# Substitutions in a minibinder against a Pseudomonas type III secretion protein

The starting design was a 67-residue minibinder that laid a helix and parts of four strands against a type III secretion protein from Pseudomonas.

Target sequence, possibly a single domain: MKSTDPGALLQGWLDSVEPELLLSIDGGDVALQRVDGGVLCKAALDIGWKGQPGLLEKALRLSLPSLGQFRERAAALSLDPADGRFWLLIRAGVDAEDSLEASIEACLEALVTQRDVWSELLQREAGGRKTAAAQPLYPWSLRQRGAYA

Starting design: QKPEWRFRLQKKDGKLKVFLGPIDDPDEKEELIAELDPEVSNPAEAFNSFAGYVLKNPNAEFEIVEE

A model of the two together, with the target as the first chain:
């Protein structure tokens, strides 16, 4: 069984010199990358951006508003040119008063939550059916009704 | 509830421009930080320039104005 304790994997990686740790969380691709000043936490969306300029405009507009509202680690949306997917990014370890491990765990929790919201928003824009009369511009308040199963 | 910064989005000639300025004097100290041009074949650099700015300011308060 691939039931390796995620905390043990994280601690092992933190004790190593490896530049990146690759994970799968809830079936989605997650990566941790050492950067100046901490660790960049990344989560992929299963949504492509290539050839979709209208989607890119909407994604950029949605990326701005959450920053002022969340003190919890609003994620930055980015584009990966190699795999053609959107990725959400949070940098952990910027708060010197928390351990790096605790900072990373908080960022990963925030990423997974925001990944669900962003996936629903961007999939609806990329060609999903839209029967709702209006949708908020900010991702933290937009969830399809089916997501509450 | 007390934004320190203002993003201003301007769509002109099919391009979306993102400007950033301090909330107190945004027009005079405004800077262009990203430009998304749908005619460019590789938009990732421009889009990711904005993402990089967001990552540098994780606790900042923002206001958004669109023209």

Below, target residues are labelled as such, and all others belong to the binder. From the binder's helix, F47 reached between a helix and a strand of the target, touching target L56, A59, L60, L77, S78 and L79. Beside it, N48 hydrogen-bonded to the backbone of target L79. The binder's strands covered target L56, L60, L64 and L67, while K11 and E66 formed salt bridges with target E57 and R61, respectively.

Every structure and outcome here was computed, and none comes from a binding measurement. Each design was made from, and compared with, the best one so far, called the reference.

## L36K

L36K made the modelled interaction much weaker. In the third strand, L36 had rested against target L56, and with lysine there the binder could not be placed reliably. A charge is probably costly against this nonpolar surface.

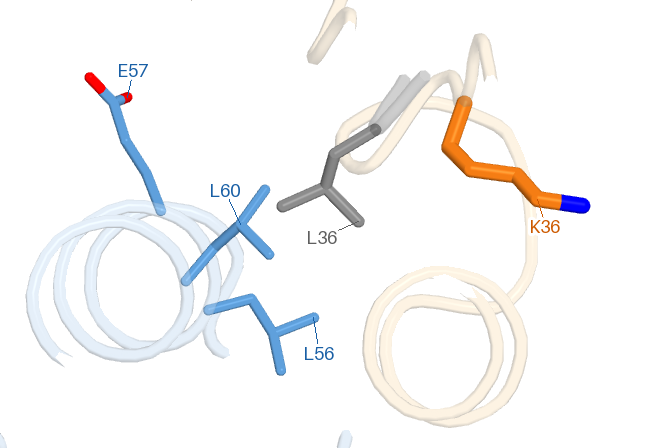
L36K overlaid on the reference pose near target L56, E57 and L60, with the old side chain gray, the new one orange and target residues blue. Dashes in these pictures mark polar contacts in a single prediction; the text goes by what most predictions agree on, which may be fewer bonds.

## N48Y/A51F

With N48Y/A51F, the modelled interface deteriorated sharply, and no dependable pose emerged. In the helix, N48 had supplied the backbone hydrogen bond, while A51 had only grazed target A76, L77 and S78. Two aromatic rings may have crowded this close approach, though their effects cannot be separated here.

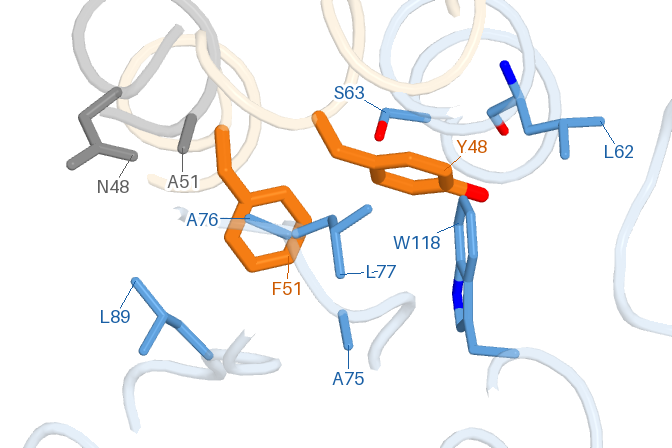
N48Y/A51F overlaid on the reference pose near target S63, A76, L77 and W118.

## F7V/P43Q/L55M

The F7V/P43Q/L55M design was inferior by the score. In the first strand, V7 kept the contact with target L64. In the helix, Q43 retained target L56 but lost target W49, and M55 exchanged target L40 for target R91. P38 also left target P53. Reduced nonpolar packing may be responsible, but no single substitution can be blamed.

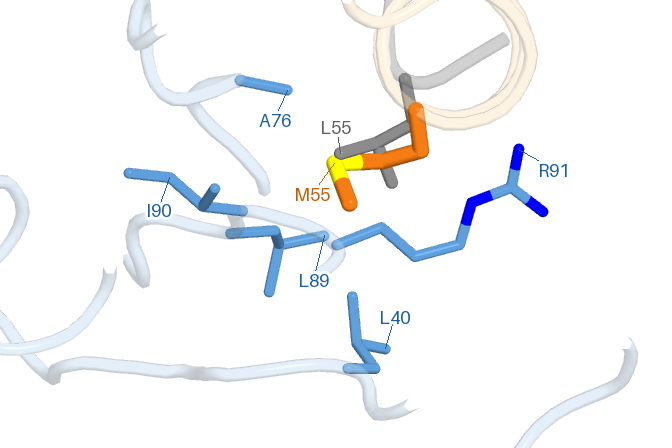
L55M among target L40, A76, L89, I90 and R91.

## N48F

On its own, N48F gave a design predicted to bind far more weakly, with no trustworthy placement. A phenylalanine side chain cannot reproduce the hydrogen bond to target L79, and its bulk may also fit poorly beside target S78.

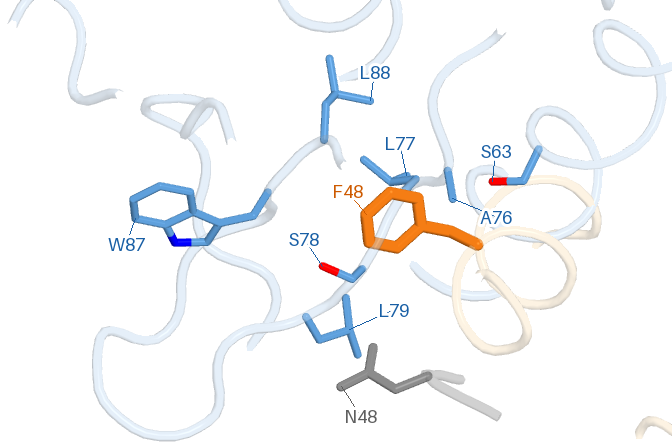
N48F overlaid on the reference pose near target L77, S78 and L79.

## L36D/I64G

L36D/I64G greatly weakened the modelled interaction and left the pose uncertain. L36 had touched target L56, and I64, in the fourth strand, had covered target L64 and P65. Either the new charge or the flexible glycine, which offers no side chain for packing, could have been harmful.

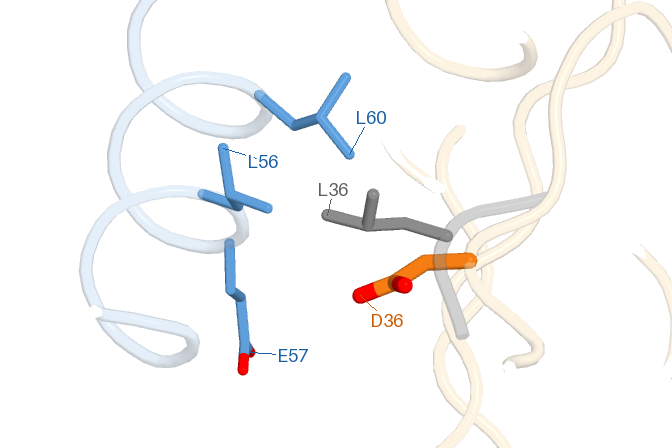
L36D beside target L56, E57 and L60.

## L55Y

The modelled interface deteriorated with L55Y. Tyrosine kept target L40 and I90 and gained a hydrogen bond to target R91, but gave up target A76 and L89. Elsewhere, L16 lost target R61 and F47 lost target L56. Like methionine earlier, the longer residue reached target R91, suggesting that this extra reach does not replace leucine's fit.

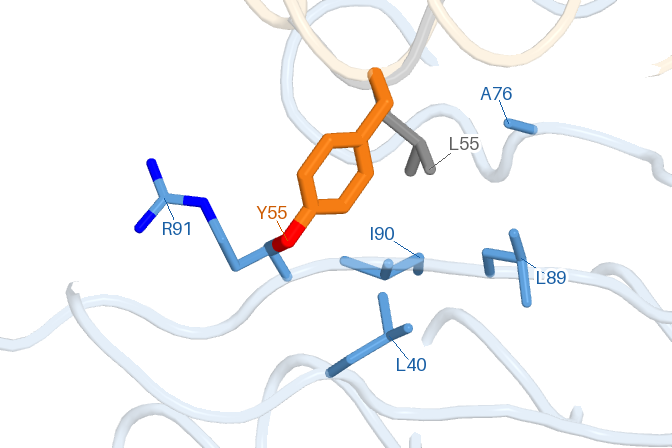
L55Y among target L40, A76, L89, I90 and R91.

## N48T

N48T was far inferior by the score and yielded no reliable complex. Threonine is polar, but it is shorter than asparagine and branches near the main chain, so it probably cannot meet the backbone of target L79 in the same way.

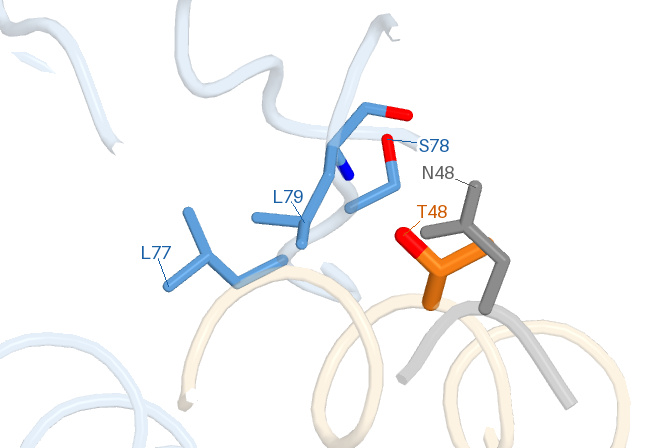
N48T overlaid on the reference pose near target L77, S78 and L79.

## A51K

The A51K design was predicted to bind much more weakly, and its position was unresolved. Alanine's faint contact with target A76, L77 and S78 need not have meant spare room. This result and the earlier design containing A51F are both consistent with a tight space.

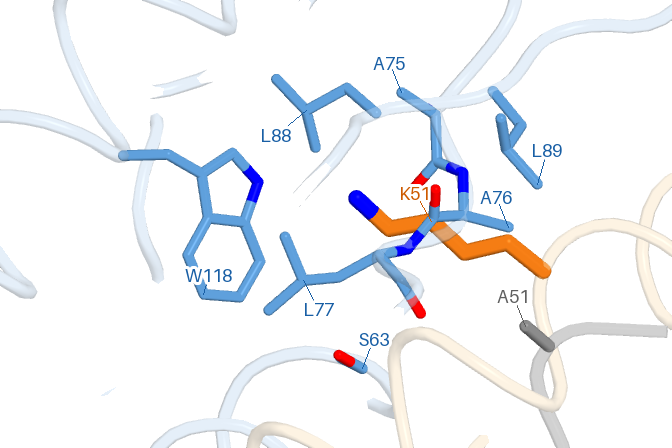
A51K overlaid on the reference pose near target S63, A76, L77 and W118.

## A44R

A44R caused a large deterioration of the modelled interface, leaving no credible pose. Near the start of the helix, alanine had nestled against target W49 and L79. Arginine was probably too long or too polar for that site.

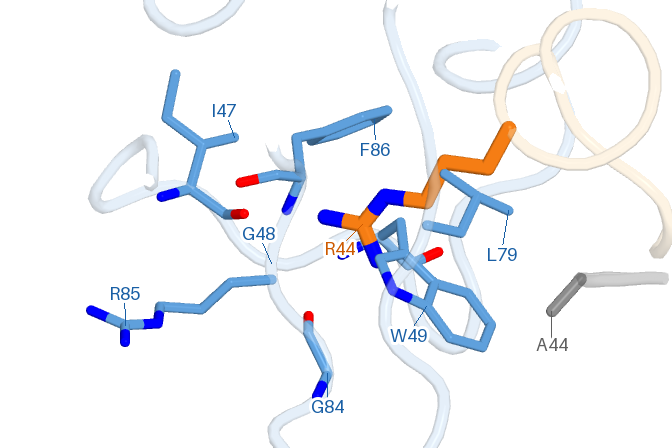
A44R overlaid on the reference pose near target W49, L79 and F86.

## E61Q/I64L

E61Q/I64L left the modelled interaction essentially unchanged. In the fourth strand, E61 had lacked a steady contact, and Q61 merely brushed target R71. Leucine at position 64 kept target L64 but not target P65, while L16 lost target R61 and F47 lost target L56. The starting design remained the reference.

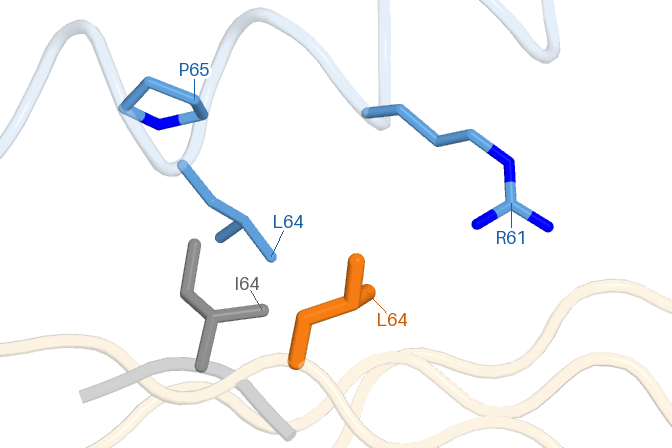
I64L beside target R61, L64 and P65.

## F50L

F50L strengthened the modelled interaction and gave the new reference. In the helix, phenylalanine had touched target L60, S63 and L64, whereas leucine kept only the last. L36 gained target E57 and P43 gained target L79, but P38, A44 and F47 lost target P53, W49 and S78, respectively. The smaller residue may have let the helix settle differently, although the contacts alone do not explain the gain.

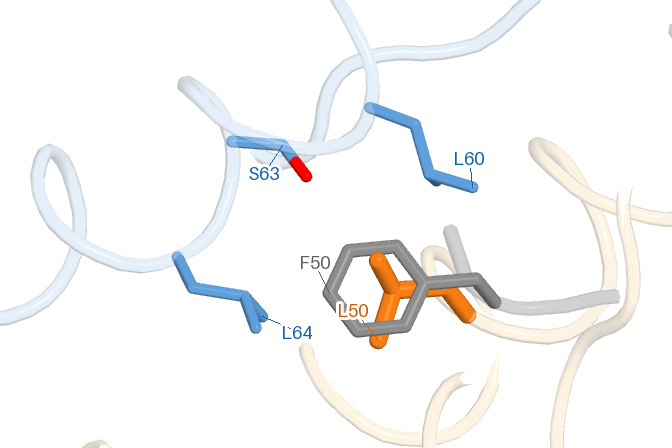
F50L beside target L60, S63 and L64.

## L36M

The L36M design was predicted to bind more weakly. Methionine preserved contacts with target L56 and L60 but lost target E57. Together with the charged replacements, this suggests that the site prefers both leucine's nonpolar character and its branched shape.

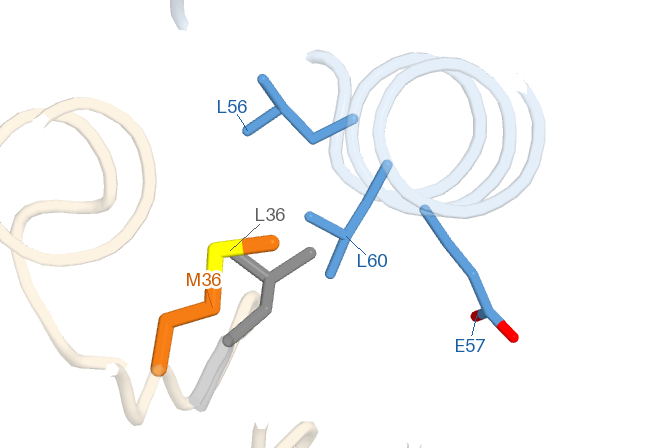
L36M beside target L56, E57 and L60.

## F47H

With F47H, the modelled interaction became far weaker, and the binder had no well-defined placement. Phenylalanine had been surrounded by target L56, A59, L60, L77 and L79. Histidine's smaller, more polar ring is probably ill suited to such a hydrophobic pocket.

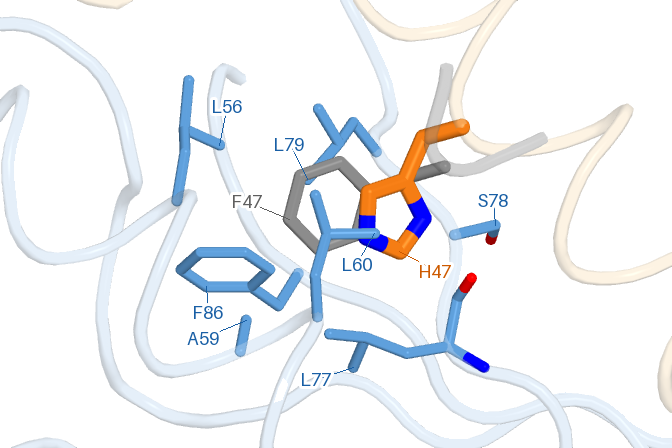
F47H among target L56, A59, L60, L77 and L79.

## P43A

P43A improved the modelled interface and joined F50L in the reference. Proline had touched target W49, L56 and L79, while alanine kept only target L56. A44 regained target W49, F62 lost target L67, and K11 came near the like charge of target R61. These contacts offer no clear explanation, though removing the proline ring may have eased the fit of the helix's first turn.

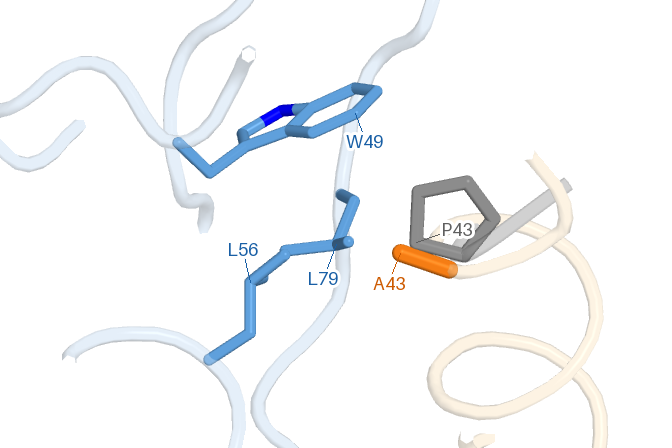
P43A beside target W49, L56 and L79.

## L50Y/E61P/E66F

L50Y/E61P/E66F was much inferior by the score, with no convincing pose. In the reference, L50 lay lightly against target L60, S63 and L64, E61 had no steady partner, and E66 paired with target R61. Renewed bulk at position 50, a proline within a strand and removal of the salt bridge could each have contributed.

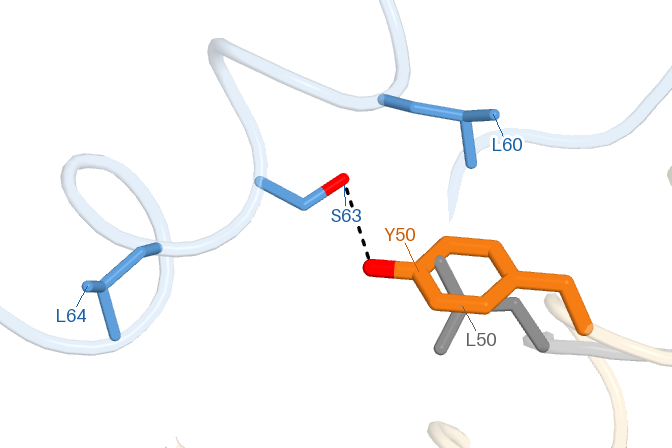
L50Y beside target L60, S63 and L64.

## N48T with F50L/P43A in place

Tried on the updated reference, N48T again made the modelled interaction much weaker and the placement unreliable. Asparagine had still been bonded to the backbone of target L79, and the intervening substitutions apparently had not relaxed the need for it.

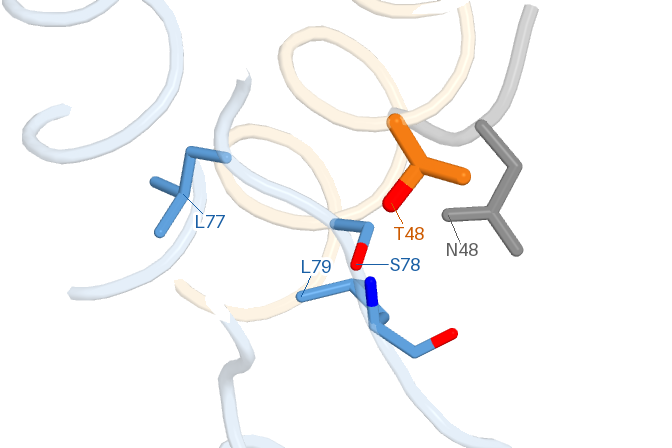
N48T overlaid on the updated reference pose near target L77, S78 and L79.

## E39D/F62Y

The E39D/F62Y design was predicted to bind more tightly, and both substitutions were carried forward. Loop position 39 had no steady contact before or after. In the fourth strand, Y62 restored the contact with target L67. V40 gained target P53 and L56, while A44 lost target L79 and P81. Either the tyrosine's packing or a shift in the loop could account for the gain.

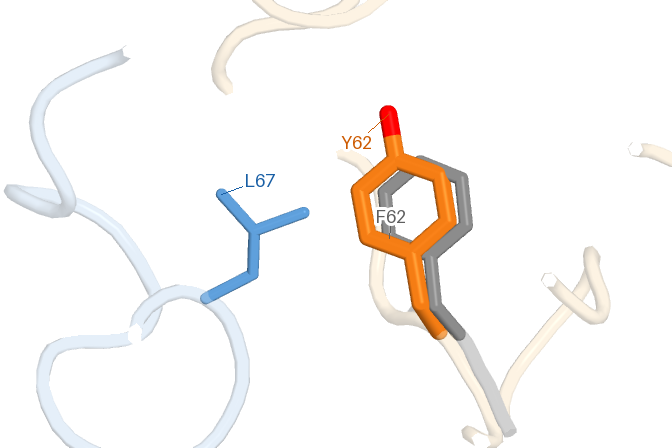
F62Y beside target L67.

## E30D/V40G/V54I

With E30D/V40G/V54I, the modelled interface improved, and all three were retained. Loop position 30 still had no steady contact, and G40 only skimmed target P53 and L56, where valine had packed. In the helix, I54 kept target A76 but lost target L67. Y62 gained target L64 and P65, as V18 left target L60 and L64 and L50 left target L64. Packing was redistributed, with no evident single cause for the improvement.

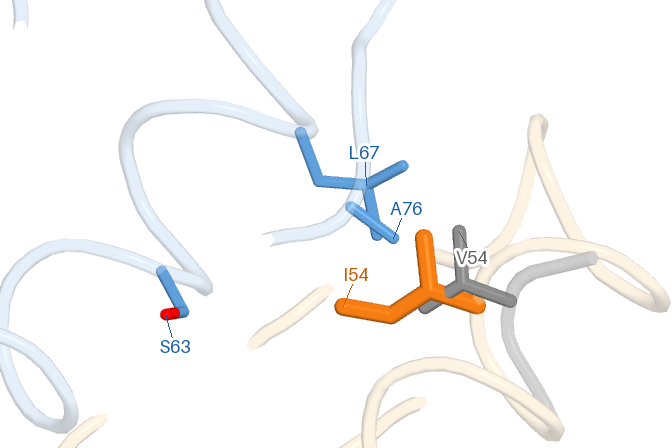
V54I beside target S63, L67 and A76.

## E30D/E39D/V40G/P43A/F50L/V54I/F62Y

This last reference was the best design overall. It was far superior to the start by the score, and its interface was predicted with confidence.

Final design: QKPEWRFRLQKKDGKLKVFLGPIDDPDEKDELIAELDPDGSNAAEAFNSLAGYILKNPNAEYEIVEE

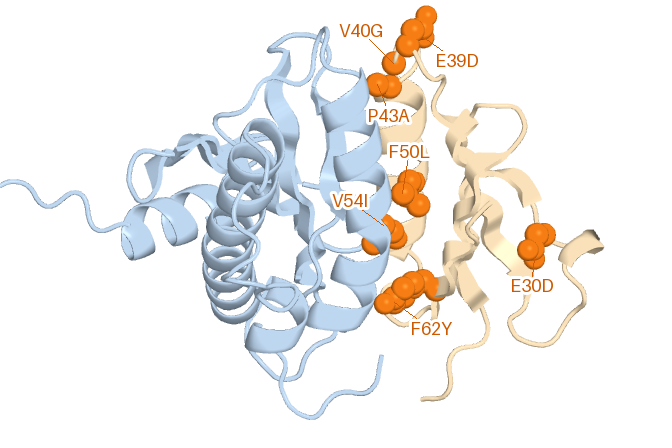
The whole final complex, with the target pale blue, the binder pale orange and side chains that differ from the start as orange spheres.

The predictions favor a binder that covers this target's leucine-rich surface and makes a precise polar contact with the neighboring strand. At the center, they favor phenylalanine at position 47, in the pocket of target L56, A59, L60, L77 and L79, and asparagine at 48, bonded to the backbone of target L79. Leucine is preferred at 36, against target L56 and L60, and at 55, against target A76, L89 and I90.

Around this center, F7, L9, L16, Y62 and I64 covered the target helix in the final model, and K11 and E66 kept their salt bridges to target E57 and R61. None of these positions was tested alone.

Where the binder's helix approaches closely, the predictions favor modest side chains: alanine at 43, 44 and 51, and leucine over phenylalanine at 50. They disfavor charge at 36, long charged residues at 44 and 51, histidine at 47, aromatic residues or threonine at 48, and tyrosine at 55.